# Substitutions in an antibody Fv against a DUF1778 domain-containing protein

A methionine in a loop, just past the end of a helix, was the most distinctive residue of this site on the DUF1778 domain-containing protein from Sphingomonadaceae: both antibody domains reached it. The structures and the direction of every binding change were computed, and none was checked by measurement.

Target sequence: MGSVDLSKMQTQIRSMTFERGTPDQIALWRDDLAEARANLVIEGLVPTADDDEMFAMMLDEGVPPRLMPSLILQLYPQDGRR

Starting Fv: VH: QVQLQESGPGLVKPSETLSLTCTVSGFSVSSAAWHWVRQAPGKGLEWLGVIFKDERTYYNTPFTSRLTISVDTSKNQFSLKLSSVTAADTAVYYCARDFDLAFDHWGQGTLVTVSS VL: EIVLTQSPDFQSVTPKEKVTITCRASQSVASMIHWYQQKPDQSPKLLIKHDNELESGIPSRFSGSGSGTDFTLTINSLEAEDAATYYCQQFNFSSTTFGQGTKLEIK

Computed backbone of the complex, before any changes:
């Protein structure tokens, strides 16, 4: 049922108009996000499996990292909250 | 080159429905999200609502009961209907294209006056 | 709802001077402040998107900065043609809002 929440978020992202990453750009962004994730873990802020799936979906949709904070804030359901 | 142009009656009677159309040229209306913004004389900009590529709409809270935004892909247009208008709805109405979450193209604006 | 409050509401300015306009958000906004210029009887024009990205065709004397709740539009070496009203905007899928505007006039 977590996949249902990401399906709505994915549909909303697909409906938006912005410059999407090329495969080479997405590969670089994936590396950047992996480094950012490692830094969070070092600071004790371990992302959930759902968080990891959400980021993977945004990368697959070509979302540039500069848009990710706003899209997460507006579209990603927070845990335990309806 | 992308161009937007608003059209519709410039005068609407109180309690009636204001109806405007934005004609898009140089770009497919089905390939972006589209916004309506208005500006009362001497006042600032007020966002009205958006229609996305999947035709999902979001309306500014004061307008949720009166506003309908729709798209007609066969004419490459999107439209605004605002019901039960009063003098407070007198404004210049703009259509705008959403690109990269900003409004990069705007129509020229059309003045709609609500008066008996 | 996010309220954007601009300062000042109005400023009379001299050409060649540096002008700063501020935009304060009622809560944190993530990289989504855009700035528009509107001259009398014209449509708004996008100047700066995503806090600090200059839109194509906009003179380099315009710049944006800020983060969190406090954002600034700067005009370095003002020109007479820059007399206009300036709006900040935050993008939100369900509640996009504009600041109340800042009017600049040339002395």
């Amino acid at each position: 049922m977590g996949s249902v929440d990401l399906s709505k978020m994915q549909t909303q992202i697909r409906s938006m108009t912005f410059e999407r990453g090329t495969p080479d750009q997405i590969a670089l962004w994936r590396d950047d996000l992996a480094e950012a994730r490692a830094n969070l873990v070092i600071e004790g802020l371990v992302p959930t499996a759902d968080d990891d799936e959400m980021f993977a979906m945004m990368l697959d949709e070509g979302v540039p990292p500069r848009l990710m904070p706003s899209l997460i804030l507006q579209l990603y359901p927070q845990d335990g909250r309806r | 080159q992308v161009q937007l142009q608003e059209s519709g009656p410039g005068l609407v009677k109180p309690s009636e429905t204001l109806s405007l159309t934005c004609t898009v040229s140089g770009f497919s209306v089905s390939s972006a999200a589209w916004h309506w913004v208005r500006q009362a004389p001497g006042k600032g900009l007020e966002w009205l609502g958006v229609i996305f590529k999947d035709e999902r709409t979001y309306y500014n809270t004061p307008f949720t009961s009166r506003l309908t935004i729709s798209v007609d892909t066969s004419k490459n247009q999107f439209s605004l209907k605002l019901s039960s208008v009063t003098a407070a709805d007198t404004a210049v109405y703009y259509c705008a294209r959403d690109f990269d979450l900003a409004f990069d193209h705007w129509g020229q604006g059309t003045l709609v006056t609500v008066s008996s | 709802e996010i309220v954007l409050t601009q300062s000042p509401d109005f400023q009379s300015v001299t050409p060649k001077e540096k002008v700063t306009i501020t935009c304060r958000a009622s809560q944190s906004v993530a990289s989504m402040i855009h700035w528009y210029q509107q001259k009398p009887d014209q449509s708004p024009k996008l100047l700066i998107k995503h806090d600090n990205e200059l839109e194509s065709g906009i003179p380099s004397r315009f710049s944006g900065s800020g983060s969190g709740t406090d954002f600034t539009l700067t005009i370095n070496s003002l020109e007479a043609e820059d007399a206009a009203t300036y709006y900040c905007q935050q993008f939100n899928f369900s509640s996009t809002t504009f600041g109340q505007g800042t009017k600049l006039e040339i002395k």

Numbering runs sequentially along each chain, following no antibody scheme. Binder residues carry VH or VL, and the rest are the target's.

At the start, VH L101 and VL F93 shared that methionine, M16. VH followed the stretch from R14 to F18, while VL lay along the helix bearing S70 and Q74. VH D100 and VL E53 both formed salt bridges with R66. Each mutant was compared with the baseline, the best design up to that point.

## VL F91Y

With VL F91Y in place, the binder was predicted to outperform the starting design by a wide margin. Both residues made a backbone hydrogen bond to Q74, so the contacts did not explain why an added hydroxyl mattered so much. This mutant became the baseline.

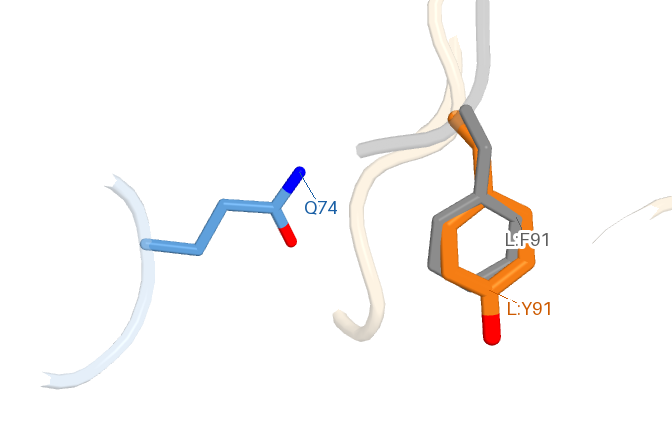
VL F91Y near Q74, with the old side chain gray, the new one orange and the target blue. Each close-up shows one of several predicted models, with close polar atoms joined by dashes; the text counts only contacts that most of the models share.

## VH A32L/D98E

The VH A32L/D98E mutant had lower predicted affinity than the baseline. VH L32 still rested against T17, and VH E98 packed and hydrogen-bonded there, where the aspartate had only grazed it. Other backbone bonds to T17 appeared, but VH S31 lost its bond to T17 and VH K53 its bond to M16. The larger side chains may have displaced their neighbors, and neither was kept.

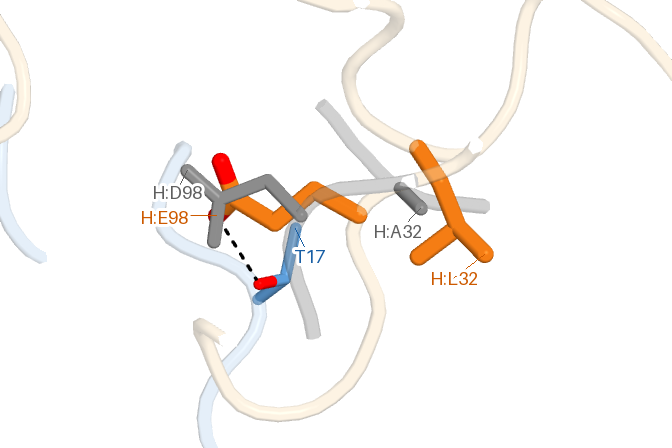
VH A32L/D98E beside T17.

## VL S31E

Against this target, VL S31E had essentially no predicted effect. The serine had skimmed R66 and S70, whereas the glutamate made a backbone hydrogen bond to S70 but no salt bridge with R66. Its charge apparently added little, and the baseline stood.

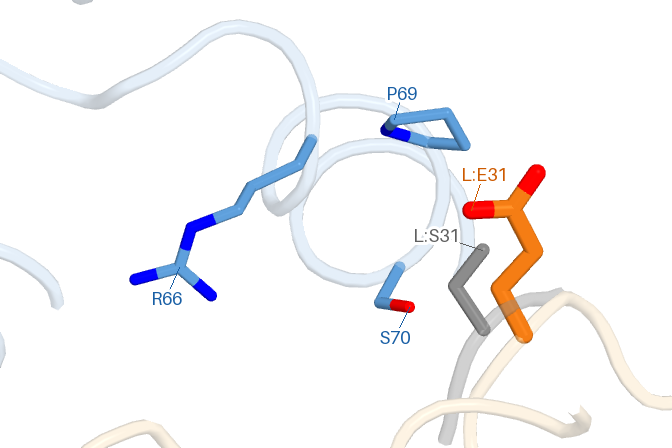
VL S31E with R66, P69 and S70.

## VL Y91L/N92I

In silico, VL Y91L/N92I lowered affinity sharply. VL Y91 had bonded to Q74 and VL N92 had leaned on it, but the mutant could not be placed reliably, leaving its contacts unknown. Losing the ring, the amide or both could have been responsible. The pair was dropped.

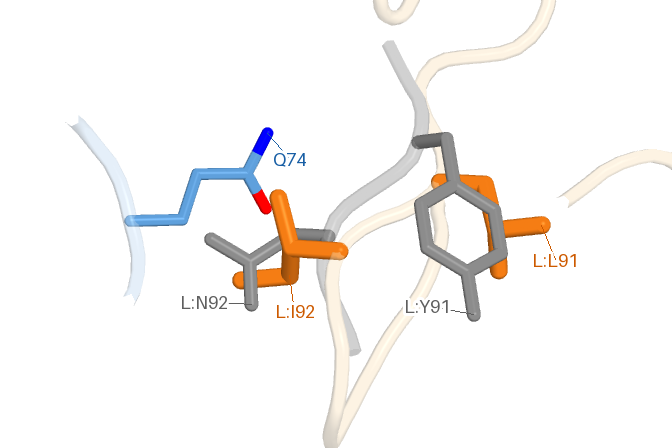
VL Y91L/N92I near Q74.

## VH S31K/VL F93I

VH S31K/VL F93I, applied to the baseline, yielded a tighter predicted binder. VH K31 preserved the backbone bond to T17. VL I93, like the phenylalanine, sat against Q12, M16, Q74 and L75 and kept the backbone bond to Q74, so those contacts needed no aromatic ring.

Nearby, VH K53 and VL Y91 closed onto M16, and VH K53 gained a main-chain bond with S15, while VH Y58 lost its bond to Q12 and VL N92 its packing with Q74. Better enclosure of M16 may explain the gain, though neither substitution could be credited alone. Both were carried forward.

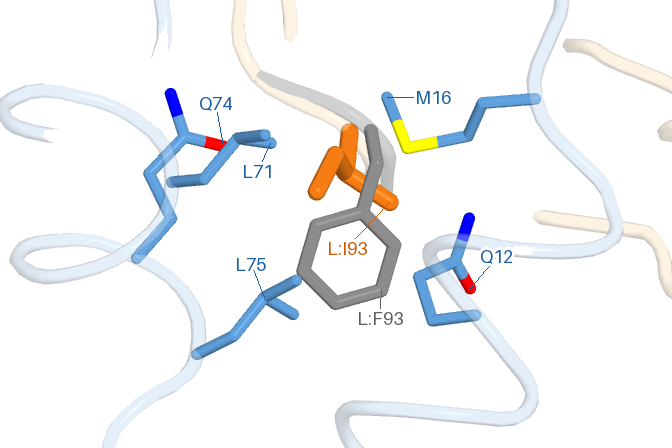
VL F93I among Q12, M16, L71, Q74 and L75.

## VH Y58E/L101Y

With VH Y58E/L101Y in place, the binder fell far below the baseline in the predictions. VH Y58 had only brushed Q12, whereas VH L101 had nestled against M16, F18 and L71. No trustworthy model of the complex emerged. A bulky, polar-tipped ring might suit that hydrophobic patch poorly, but the glutamate could also have contributed. Both were discarded.

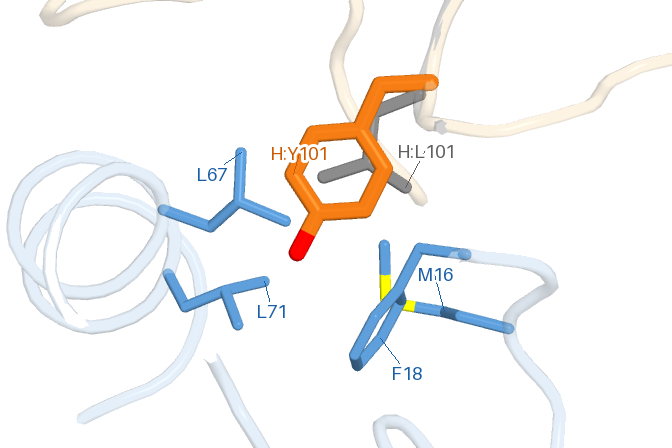
VH L101Y with M16, F18, L67 and L71.

## VH L101F

For the VH L101F mutant, computed affinity decreased relative to the baseline. Phenylalanine retained the leucine's partners and also reached L67, but VL Y91 came off M16 and VH R56 lost its bond to Q12. The patch seemed to accept a ring only at its neighbors' expense, consistent with the tyrosine mutant. Leucine stayed.

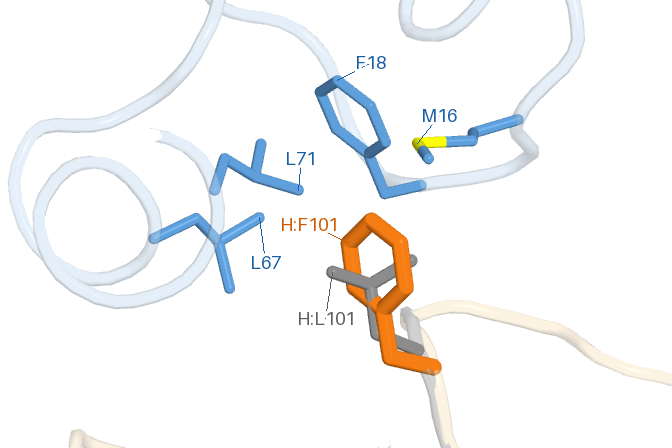
VH L101F with M16, F18, L67 and L71.

## VH D98Y

VH D98Y was predicted to be strongly unfavorable for this target. The aspartate had made only glancing contact with T17, and the mutant gave no dependable binding geometry. Together with the earlier glutamate mutant, this suggested limited room, or a role for aspartate in shaping CDR-H3. The baseline was unchanged.

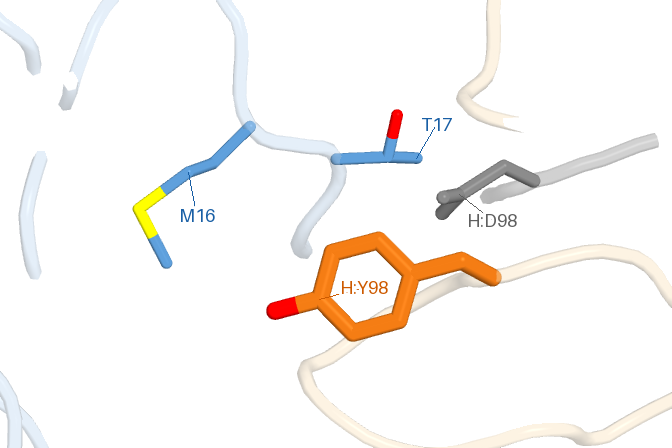
VH D98Y near M16 and T17.

## VL M32S

In silico, VL M32S raised affinity for the target. The methionine had pressed against S70, while serine only brushed S70 and Q74. Across the interface, VH R56 gained a hydrogen bond to S15. A small polar side chain may have let the Fv settle better against these polar helix residues. This mutant became the baseline.

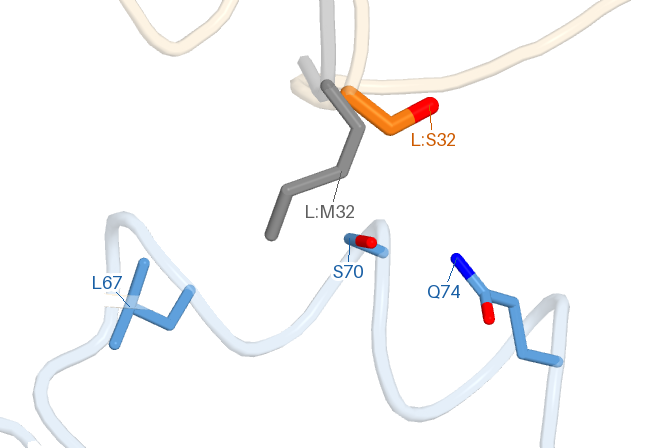
VL M32S with L67, S70 and Q74.

## VH K53Y

Applied to that baseline, VH K53Y yielded a much looser predicted binder. The lysine had lain along S15 and M16, hydrogen-bonding to the backbone of each. Tyrosine still touched S15 but bonded to the R14 backbone instead, and VH F52 lost Q12 and M16. Relieving the like-charge approach to R20 apparently could not repay the lost fit, and lysine was retained.

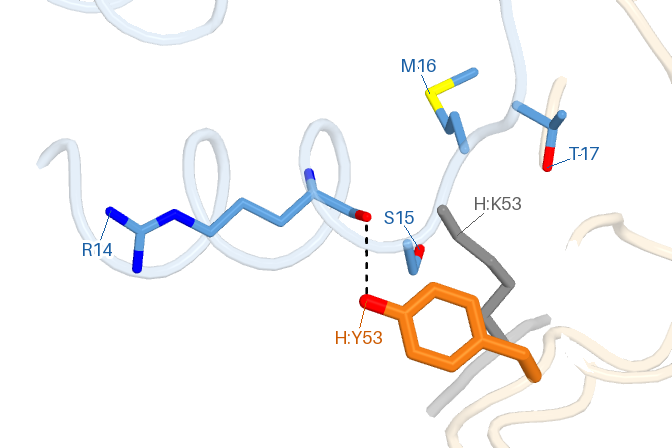
VH K53Y along R14, S15, M16 and T17.

## VH R56T/VL E53T

With VH R56T/VL E53T in place, the binder roughly matched the baseline in predicted affinity. Neither threonine held a lasting target contact, so the arginine's bonds to Q12 and S15 and the glutamate's salt bridge with R66 disappeared. Such polar contacts may have earned little more than the cost of shedding water, although opposing effects could not be excluded. The pair was not adopted.

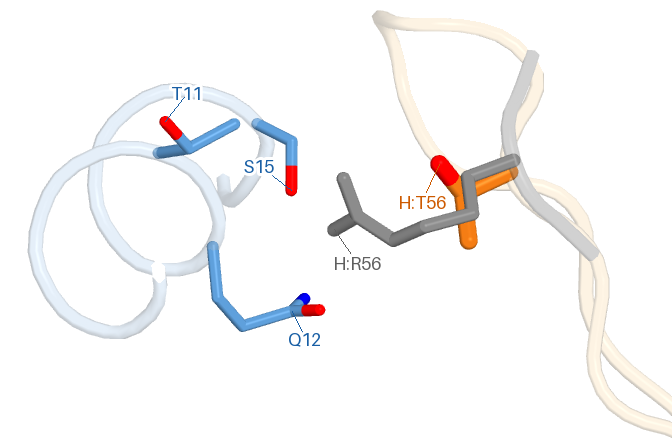
VH R56T near T11, Q12 and S15.

## VH F99L

The VH F99L mutant showed a large decrease in computed affinity. Leucine still lay against T17, as phenylalanine had, but VH K31 lost its bond there and VH F52 came away from Q12 and M16. New contacts with T17 from VH K53 and VH D98 did not compensate. The ring may have braced the surrounding loops, and it stayed.

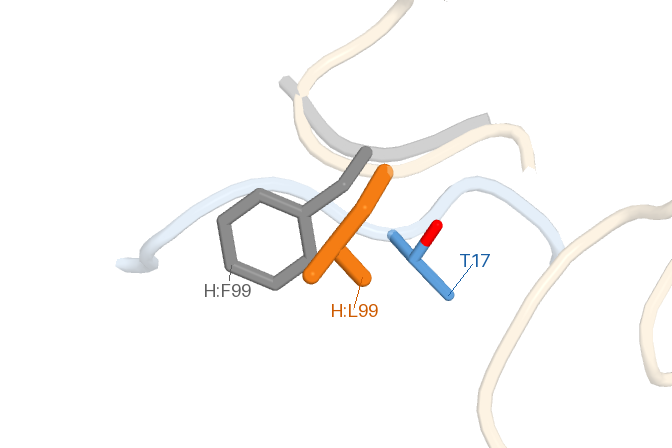
VH F99L beside T17.

## VL Y91R

For this target, VL Y91R was computed to be highly unfavorable. The tyrosine had rested on M16 and made a backbone bond to Q74, whereas arginine scarcely reached Q74, and VH L101 lost L71. A flexible, charged side chain was probably a poor replacement for a ring beside methionine, despite new hydrogen bonds elsewhere. Tyrosine was kept.

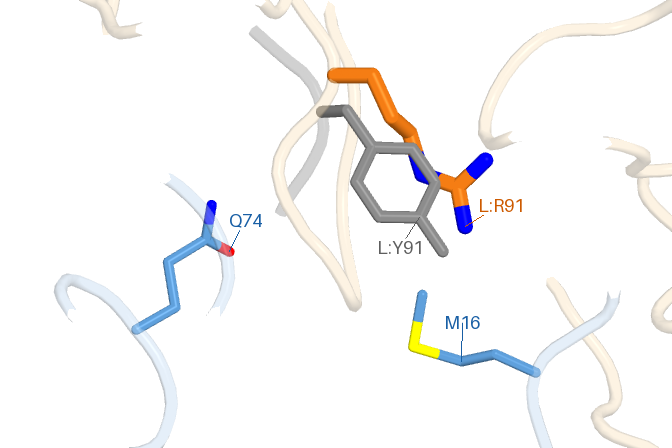
VL Y91R with M16 and Q74.

## VH D100E/VL S32V

In silico, VH D100E/VL S32V lowered affinity. VH E100 kept the main-chain bond with T17 and the R66 salt bridge and now touched F18, but it also approached the like charge of E19. VL V32 restored packing against S70, as the less favored methionine had provided. Repulsion or renewed bulk could each explain the loss, and neither substitution was kept.

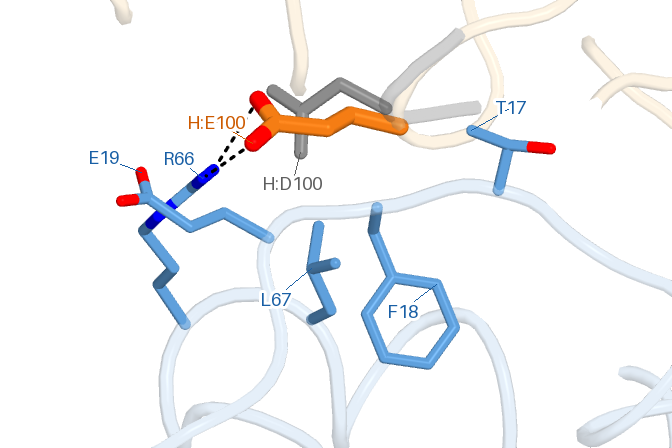
VH D100E with T17, F18, E19, R66 and L67.

## VH R56T/VL V29I

VH R56T/VL V29I, applied to the baseline, yielded a looser predicted binder and was set aside. Threonine again gave up the bonds to Q12 and S15, and VL I29 lost the valine's slight contact with L73. Because VH R56T had been tolerated in another pairing, suspicion fell on VL V29I, though neither was tested alone.

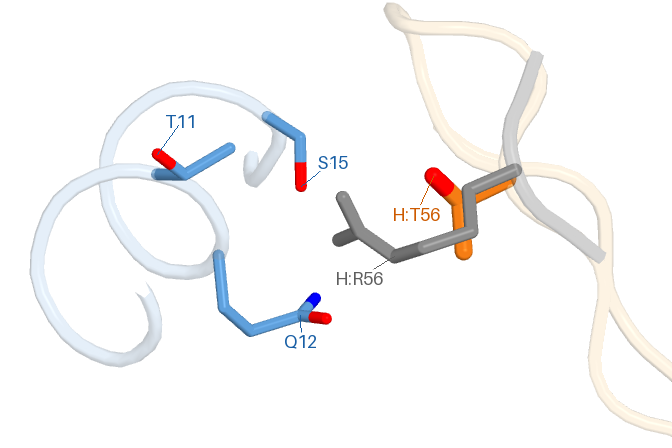
VH R56T with T11, Q12 and S15.

## The design with VH S31K and VL M32S/F91Y/F93I

The best design overall carried VH S31K and VL M32S/F91Y/F93I. It was predicted to bind far better than the start, with a confidently modelled interface.

Final Fv: VH: QVQLQESGPGLVKPSETLSLTCTVSGFSVSKAAWHWVRQAPGKGLEWLGVIFKDERTYYNTPFTSRLTISVDTSKNQFSLKLSSVTAADTAVYYCARDFDLAFDHWGQGTLVTVSS VL: EIVLTQSPDFQSVTPKEKVTITCRASQSVASSIHWYQQKPDQSPKLLIKHDNELESGIPSRFSGSGSGTDFTLTINSLEAEDAATYYCQQYNISSTTFGQGTKLEIK

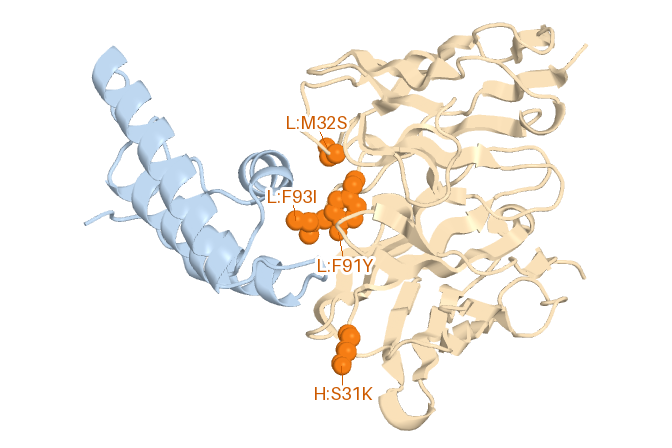
The final complex, with the target pale blue, the binder pale orange and side chains differing from the start as orange spheres.

## What the target wanted from a binder

The predictions favored a close fit around M16: tyrosine at VL 91, leucine at VH 101, phenylalanine at VH 52 and a hydrophobic residue such as isoleucine at VL 93. Along S15 to T17, they favored lysine at VH 53 for backbone hydrogen bonding and phenylalanine at VH 99. Short aspartates fared best at VH 98 and VH 100, the latter engaging both T17 and R66, and a small serine suited VL 32 opposite S70.

They disfavored rings at VH 53, VH 98 and VH 101, extra bulk at VL 32, and loss of the rings at VH 99 and VL 91. The charged contacts of VH R56 and VL E53 could be given up together at little predicted cost, while added contacts seldom paid when the fit around M16 was disturbed.